# Tuning a minibinder against a LytTR family protein

An exposed β-strand poses a particular chemical problem. Its backbone offers hydrogen bonds, but water can satisfy those too, so a binder must pair with it while also accommodating the oily and charged side chains around it. This site, on a LytTR family DNA-binding domain-containing protein from Fructobacillus fructosus, presents such strands beside a partly hydrophobic helix.

Target sequence: MVESFEKKLTLDNGQIEVVIRSKEDGARVQQLLHQLSSWSKTVTDRLTIKTSDGLVVVKVADIVYLDVLDKELIIYLQQGTAVMTSQTLATFLKKIANPDFVQVSKHAAVNINHLKALENSFSGSMLAKLAGNQQTMVSRRYVKALKQALGL

Starting 90-residue minibinder: HSESEFGREYVQVVVFVNGNNEEIQRKAQALLREFKKRFKGGVSVESLASIIKEVYEEFLKKNGFKLKAKRVLMIDGVLDVRLLAVPLDE

Predicted starting complex, target first:
Amino acid sequence: MVESFEKKLTLDNGQIEVVIRSKEDGARVQQLLHQLSSWSKTVTDRLTIKTSDGLVVVKVADIVYLDVLDKELIIYLQQGTAVMTSQTLATFLKKIANPDFVQVSKHAAVNINHLKALENSFSGSMLAKLAGNQQTMVSRRYVKALKQALGL
Amino acid sequence: HSESEFGREYVQVVVFVNGNNEEIQRKAQALLREFKKRFKGGVSVESLASIIKEVYEEFLKKNGFKLKAKRVLMIDGVLDVRLLAVPLDE
Repeated sequence: MVESFEKKLTLDNGQIEVVIRSKEDGARVQQLLHQLSSWSKTVTDRLTIKTSDGLVVVKVADIVYLDVLDKELIIYLQQGTAVMTSQTLATFLKKIANPDFVQVSKHAAVNINHLKALENSFSGSMLAKLAGNQQTMVSRRYVKALKQALGL
Repeated sequence: HSESEFGREYVQVVVFVNGNNEEIQRKAQALLREFKKRFKGGVSVESLASIIKEVYEEFLKKNGFKLKAKRVLMIDGVLDVRLLAVPLDE
């Protein structure tokens, strides 16, 4: 076993972060991902989102990724549904104020808690595979920031 | 006689703190020691998830923390589990 204790200045003074890594090969990996992903003690922050049909309350933890289409911000949820609002991506990210939401292109941001895999794509871009078999492209300019947010 | 290191149950544990609070540092070092104790001598694939949950839940309860964020992902054959603890409200 390899262990270390390190300073991370981006943490608040009262926070403790632990990272556990294990090289896993074989059929048991999906079971491990499921067991660890189903652990239910996460913080349940909520947002009120104004839509054309009224107000919708969503759990921040249920948001998989954000994408802008035709001046609408689409908020994709873990259950496979989506919520649409007229806020800009920048305004919405500021409202969340959550470092787990990382912009991956001019028009998209991902919640890294729902990131399942990163795969190389053409010309320095990457494909982000997300919860619910969702995916989005990571533009070349945003790859460094995403890797930094993942601790890579 | 000598024994070689065994297994494919390689585990890395890193604990991060800001570094400006001695009490928080002491609690973080205790967490690291607990994982070291449980992972010493290797860990089976079947028990990895349960050990992480047992150690971490006891740490939260004993030290007055709650889990703020959890990330579980697989990159290049490496399982990466990230857990962020914050103090319970005053």

All structures here are computed, and every effect on binding is a judgment drawn from a modelled interface rather than a measurement. Mutations are always in the binder. Each design is built on and compared with the template, the best design so far.

## F16R/K70L/E90Q

Problem: Binder F16, in the first strand, lies against target E6, K8, E17 and V19. K70 hydrogen-bonds to the target backbone at L36, S37 and W39, while E90 has no steady partner. What happens when all three change?

Solution: Predicted binding is improved, and this becomes the template. R16 forms salt bridges with target E6 and E17, although K8 and R21 are close. L70 trades hydrogen bonds for contact with target L36, W39 and S40, and Q90 stays free. Charge pairing and hydrophobic burial are both plausible causes, but their contributions cannot be separated.

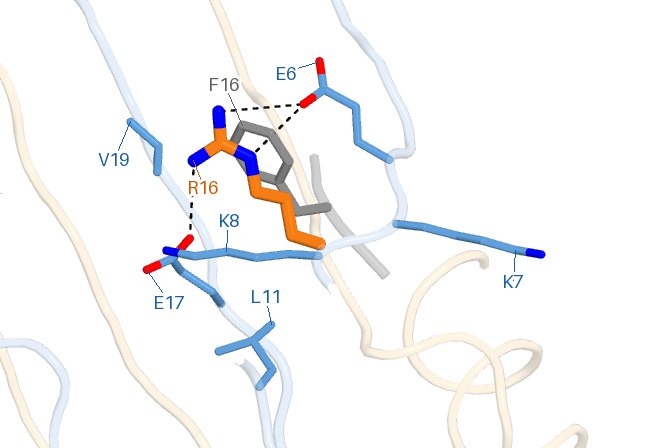
F16R near target E6, K8 and E17, with the old side chain gray, the new one orange and target residues blue. Each close-up shows one of several predicted models, with close polar atoms joined by dashes; the text counts only contacts that most of the models share.

## K53R

Problem: Binder K53, in the second helix, rests on target W39. Does arginine differ?

Solution: Predicted binding is essentially unchanged, so K53 stays. R53 also leans on W39, and either long, positive side chain can probably cover the ring.

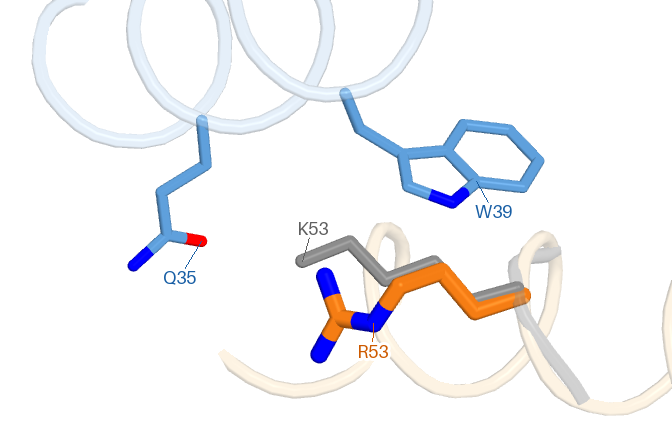
K53R beside target Q35 and W39.

## Q29R

Problem: Binder Q29, in the first helix, touches target F5. What does a positive charge do here?

Solution: The mutation is computed to be about neutral and is not kept. R29 touches the same ring and finds no acidic partner.

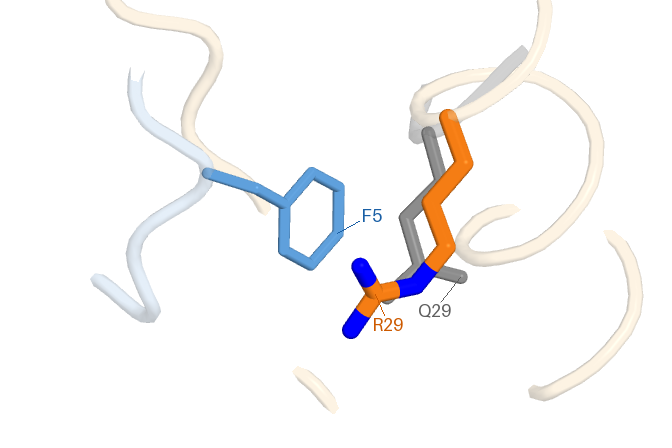
Q29R next to target F5.

## D89N

Problem: Binder D89, near the C-terminus, makes no lasting target contact. Does its charge matter?

Solution: No real change in binding is expected, and the template stands. N89 is equally uninvolved in the interface.

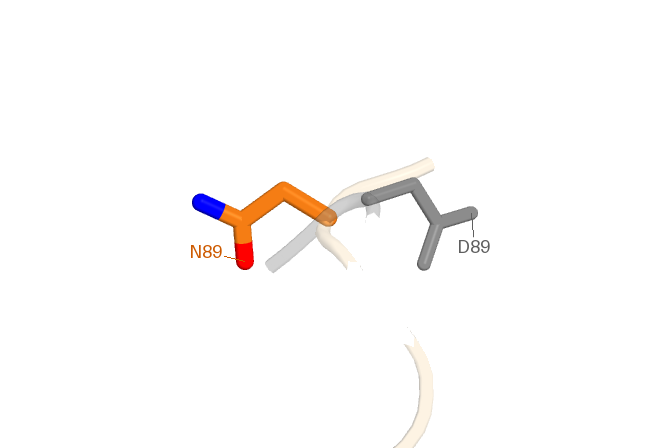
D89N, with no target residue close enough to be drawn.

## M74Y

Problem: Binder M74, in the second strand, contacts target E24 and V29. How does tyrosine fare?

Solution: This design is expected to be a stronger binder and becomes the template. Y74 keeps those contacts, adds target G26 and L33, and hydrogen-bonds to the backbone of E24 and G26. Tyrosine seems suited to this junction of loop and helix, offering a ring to the hydrocarbon surface and a hydroxyl to the exposed backbone.

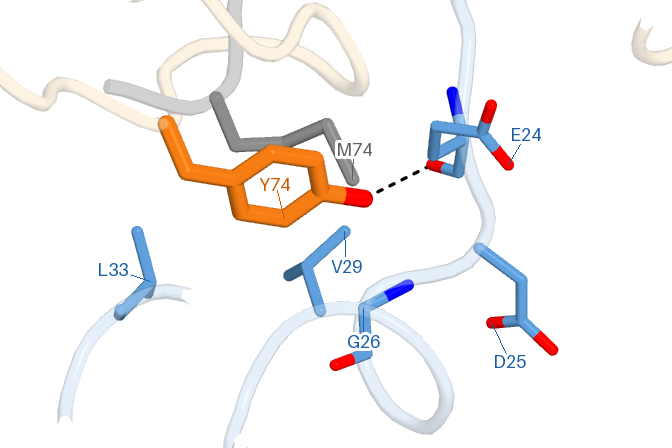
M74Y among target E24, G26, V29 and L33.

## V15Q/A69N/Y74N

Problem: Binder V15 pairs its backbone with target S4 and E6 and sits against F5 and V18. A69 grazes target N98 and D100, and Y74 spans target E24, G26, V29 and L33. What do amide side chains do at these positions?

Solution: Predicted binding is sharply reduced, and the design is dropped. N69 gains hydrogen bonds to target N98, D100 and N113, but N74 retains only V29. Q15 keeps its contacts while placing a polar group among oily neighbors. Either of the last two changes could be costly, though neither is isolated.

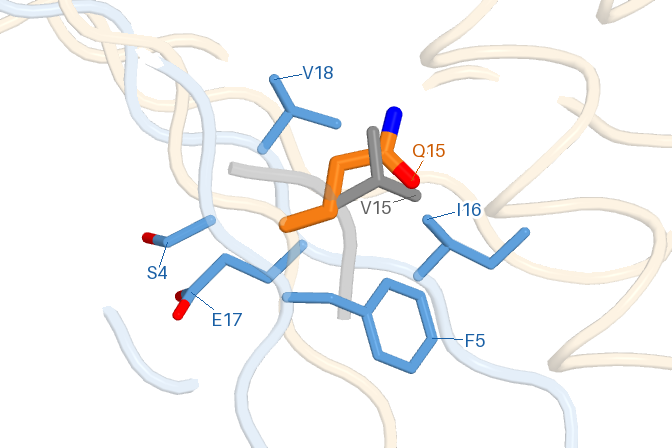
V15Q near target S4, F5 and V18.

## R16N/I24F/V45R

Problem: Binder R16 bridges target E6 and E17. In the helices, I24 touches target G14 and I16, and V45 meets target E24, R28 and L32. How does the interface take this combination?

Solution: These mutations are computed to be highly unfavorable and are discarded. The binder has no reliable placement, so no contacts can be read. Lost salt bridges, crowding by F24 and repulsion between R45 and target R28 are all possibilities.

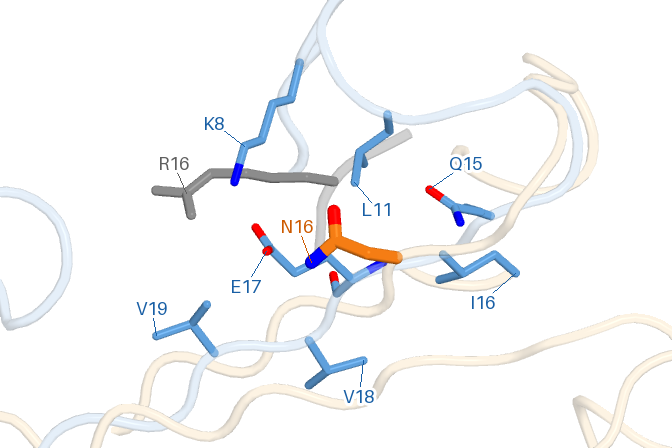
R16N laid onto the earlier design's pose, near target K8, E17 and V19.

## A85G

Problem: Binder A85, in the third strand, pairs its backbone with target I16. Does its methyl group matter?

Solution: Predicted binding holds about level, and A85 stays. Glycine makes the same backbone bond, suggesting that the methyl adds little.

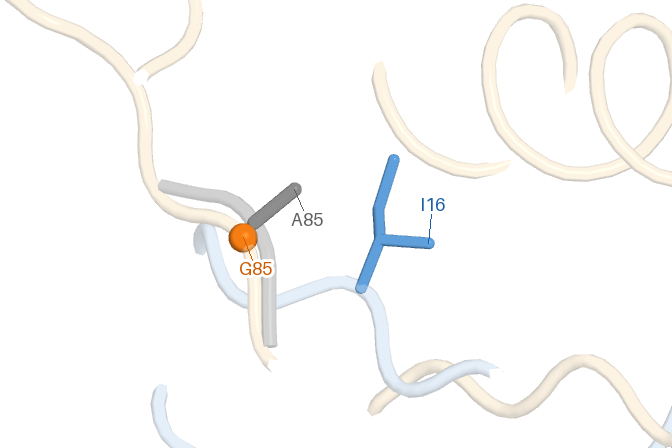
A85G beside target I16.

## D80E

Problem: Binder D80, in the third strand, forms a salt bridge with target R21. What does a longer acid do?

Solution: The change is expected to neither help nor hurt appreciably and is not adopted. E80 preserves the bridge and also reaches target V19. Either length apparently serves.

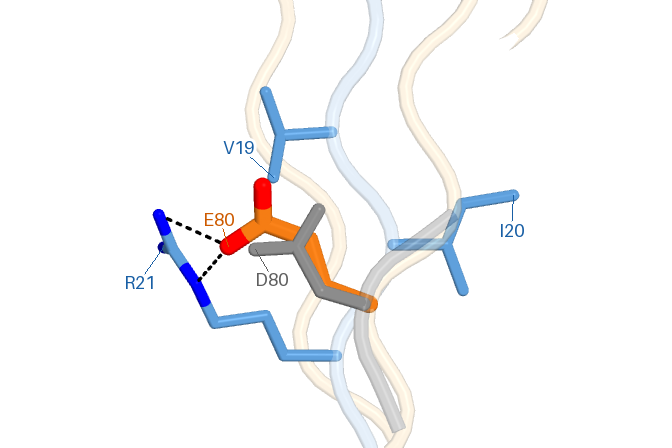
D80E near target V19 and R21.

## Y56F

Problem: Binder Y56, in the second helix, lies against target W39. What follows from removing its hydroxyl?

Solution: Predicted binding is much the same, so Y56 remains. F56 touches target W39 and V18, and the ring probably does most of the work in both versions.

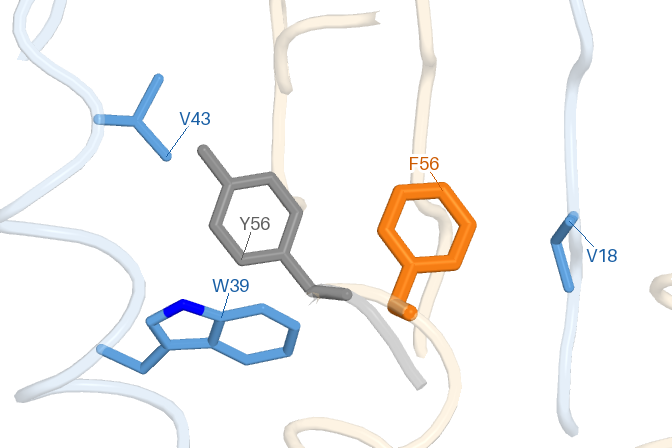
Y56F among target V18, W39 and V43.

## A49T/L67R/L79E

Problem: Binder A49 sits against target Q35 and L36, and L67 against target W39. L79 pairs its backbone with target S22 and touches L32. What happens when all three become more polar?

Solution: A far weaker binder is expected, and the template stands. T49 hydrogen-bonds to target Q35 and R67 to the backbone of W39, but the pose shifts, and E79 loses the S22 pairing and L32 contact. A charge in that oily spot is a plausible culprit, although the other mutations may contribute.

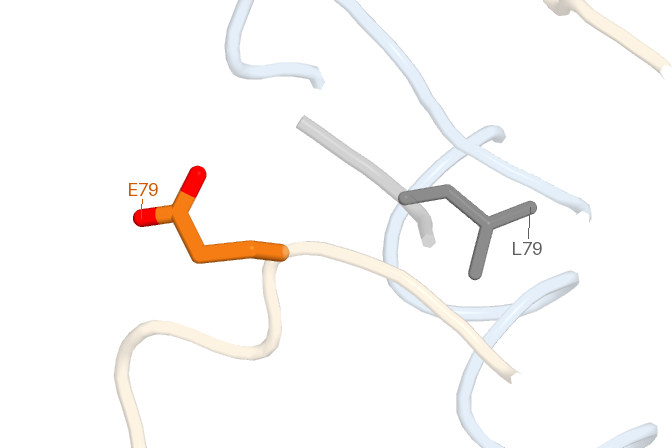
L79E, with the old binder laid onto the new pose and no target residue close enough to be drawn.

## V14I/F39W/A69I

Problem: Binder V14 touches target E6 and pairs with V19. F39 contacts target M1 and I20, while A69 only brushes target N98 and D100. Does extra hydrophobic bulk make a difference?

Solution: Together the mutations are computed to be roughly neutral, and none is kept. I14 behaves like valine, W39 in the binder keeps target M1 but loses I20, and I69 reaches target N98 and P99. Small gains and losses may cancel.

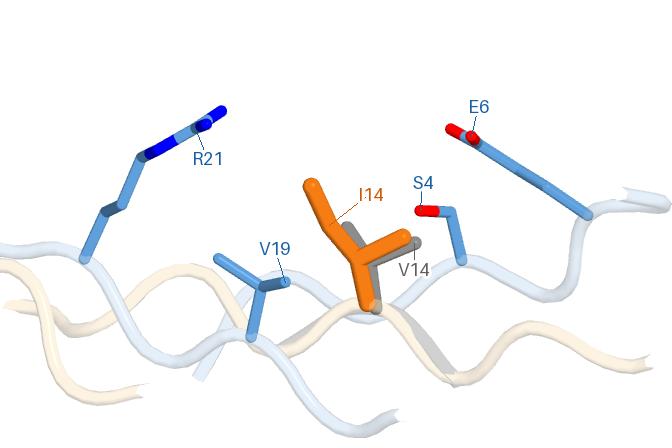
V14I near target S4, E6, V19 and R21.

## V17T

Problem: Binder V17 ends the first strand, pairing with target E6 and K8 and touching F5 and I16. What does swapping a methyl for a hydroxyl do?

Solution: The mutation is expected to help, and it joins the template. T17 keeps the pairing and the F5 contact but loses I16. Next door, binder N18 gains a hydrogen bond to target N13 and loses one to the L9 backbone. Farther off, the binder's L70 backbone bonds to target N113. A subtle resettling may be responsible, but the contacts give no clear explanation.

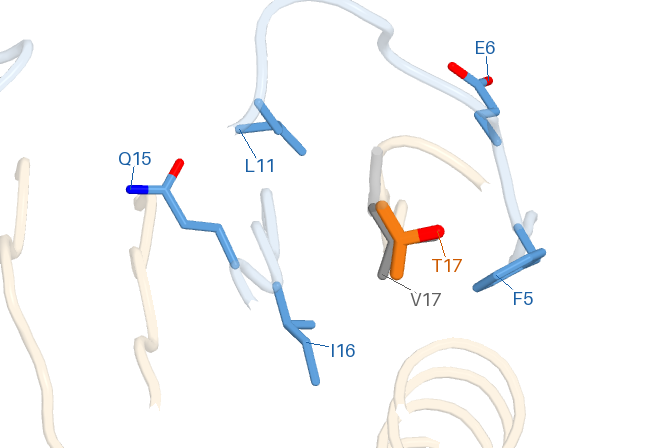
V17T near target F5, E6, L11 and I16.

## Y74H

Problem: Binder Y74 hydrogen-bonds to the target backbone at E24 and G26 and covers V29 and L33. How does histidine compare?

Solution: Predicted binding is greatly reduced, so tyrosine stays. H74 keeps the E24 bond and V29 contact but loses G26 and L33. The smaller ring probably cannot span the site, a shortfall also seen with asparagine.

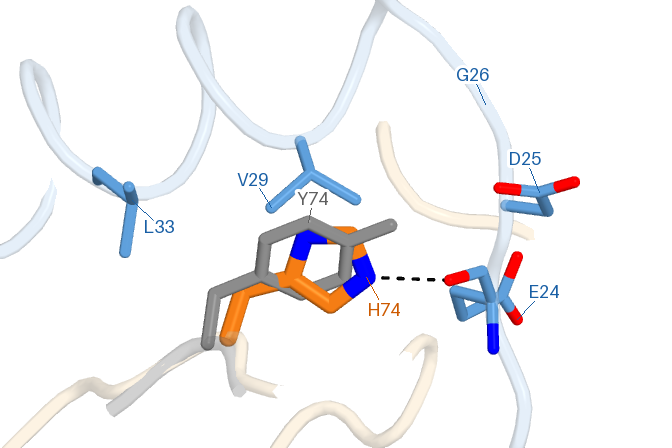
Y74H among target E24, G26, V29 and L33.

## Y74F/V78L/L83R

Problem: Binder Y74 bonds to the target backbone at E24 and G26, and V78 skims target S22 and K23. L83 both pairs with and leans on target V18. What do these replacements do together?

Solution: They are expected to hurt badly and are not carried forward. No dependable pose emerges. F74 lacks the hydroxyl, and R83 could put a charge into a hydrophobic area, but no single mutation can be blamed.

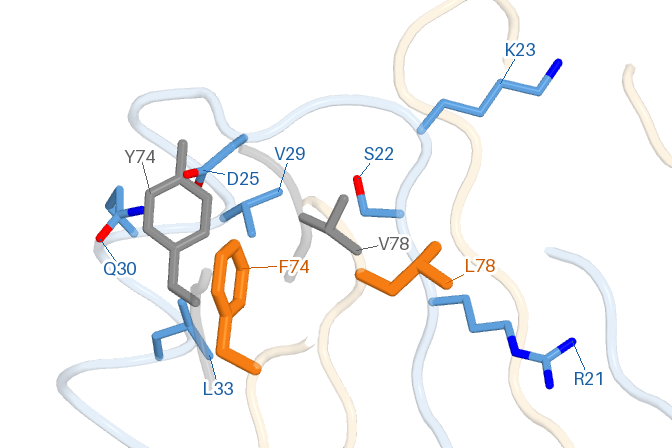
Y74F and V78L near target S22, K23, V29 and L33.

## K27S

Problem: Binder K27, in the first helix, has only a glancing contact with target I16. Does shortening it matter?

Solution: The mutation is computed to be unfavorable, and K27 stays. S27 is just as marginal, so the contacts do not explain the loss. Serine's lower preference for helices may play a part.

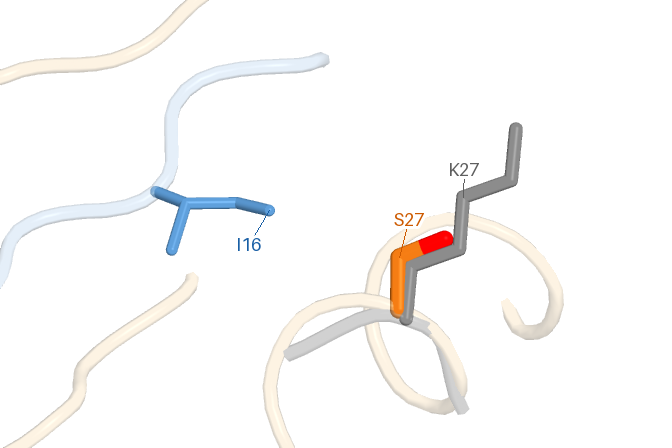
K27S near target I16.

## L79P

Problem: Binder L79 starts the third strand, pairing with target S22 and touching E24 and L32. What does proline do here?

Solution: This design is expected to be a much weaker binder and is set aside. P79 retains a hydrogen bond to S22 but loses the backbone pairing, and now meets target D25, V29 and L33. The binder's first strand also loses contacts with target V2, F5 and I20. Proline has no backbone NH and probably distorts the strand. As with glutamate, the S22 pairing and L32 contact disappear together.

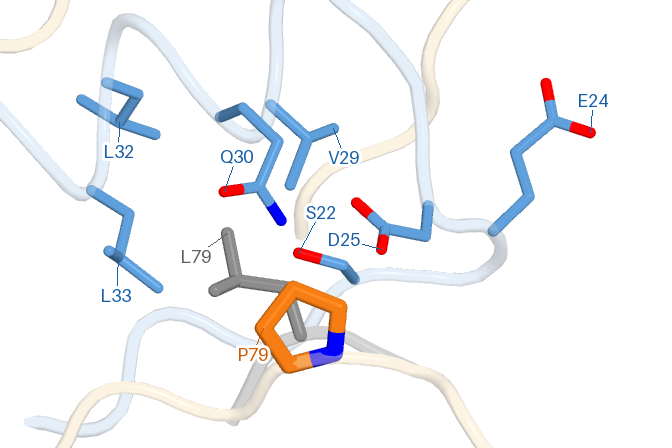
L79P near target S22, D25, V29, L32 and L33.

## A85K

Problem: Binder A85 contributes a backbone bond to target I16. What happens with a long, charged side chain?

Solution: Predicted binding falls steeply, and alanine stays. The complex cannot be modelled with confidence. Since glycine is tolerated, the likely problem is too little room for lysine, or a poor setting for its charge.

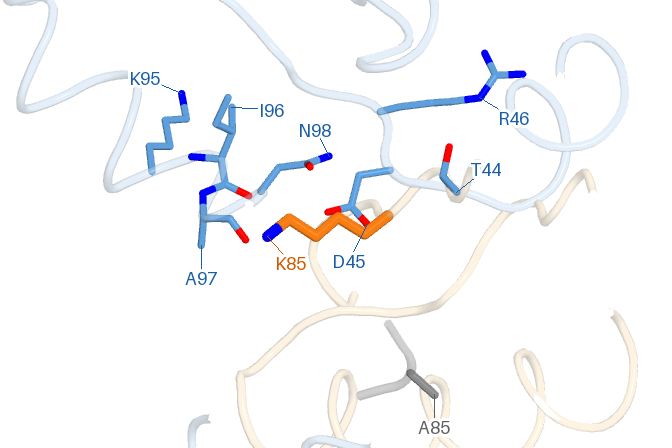
A85K laid onto the earlier design's pose, near target D45, I96, A97 and N98.

## What this target wants

The best design carries F16R/V17T/K70L/M74Y/E90Q. It is expected to be a far stronger binder than the start, and its interface is predicted with confidence.

Final sequence: HSESEFGREYVQVVVRTNGNNEEIQRKAQALLREFKKRFKGGVSVESLASIIKEVYEEFLKKNGFKLKALRVLYIDGVLDVRLLAVPLDQ

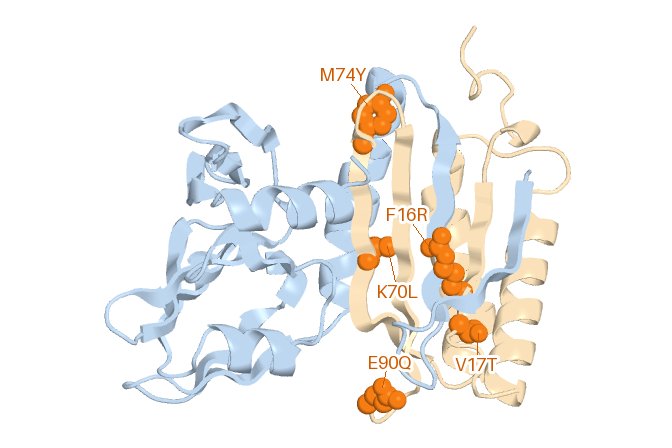
The final complex, with the target pale blue, the binder pale orange and side chains that differ from the start as orange spheres.

The predictions favor extensive backbone pairing. Binder residues 11–17 run along target V2–K8 and E17–R21, and binder residues 79–85 pair with target I16–S22. Within these strands, they favor threonine at 17, leucine at 79 and a small residue at 85. Arginine at 16 complements target E6 and E17, though its benefit is never isolated, and either acid at 80 suits target R21.

Hydrophobic side chains surround that framework. Binder V15, I24, A28, F35 and L83 cover target F5, I16, V18 and I20, while binder V45, I52, L70 and an aromatic ring at 56 meet target L32, L36 and W39. The clearest side-chain preference is tyrosine at 74, which reaches both the target's loop backbone and its helix.

The predictions argue against histidine at 74, proline at 79, lysine at 85 and serine at 27. Designs that put polar or charged groups into hydrophobic positions also fare poorly in the models, even when they gain hydrogen bonds, although each combines several mutations.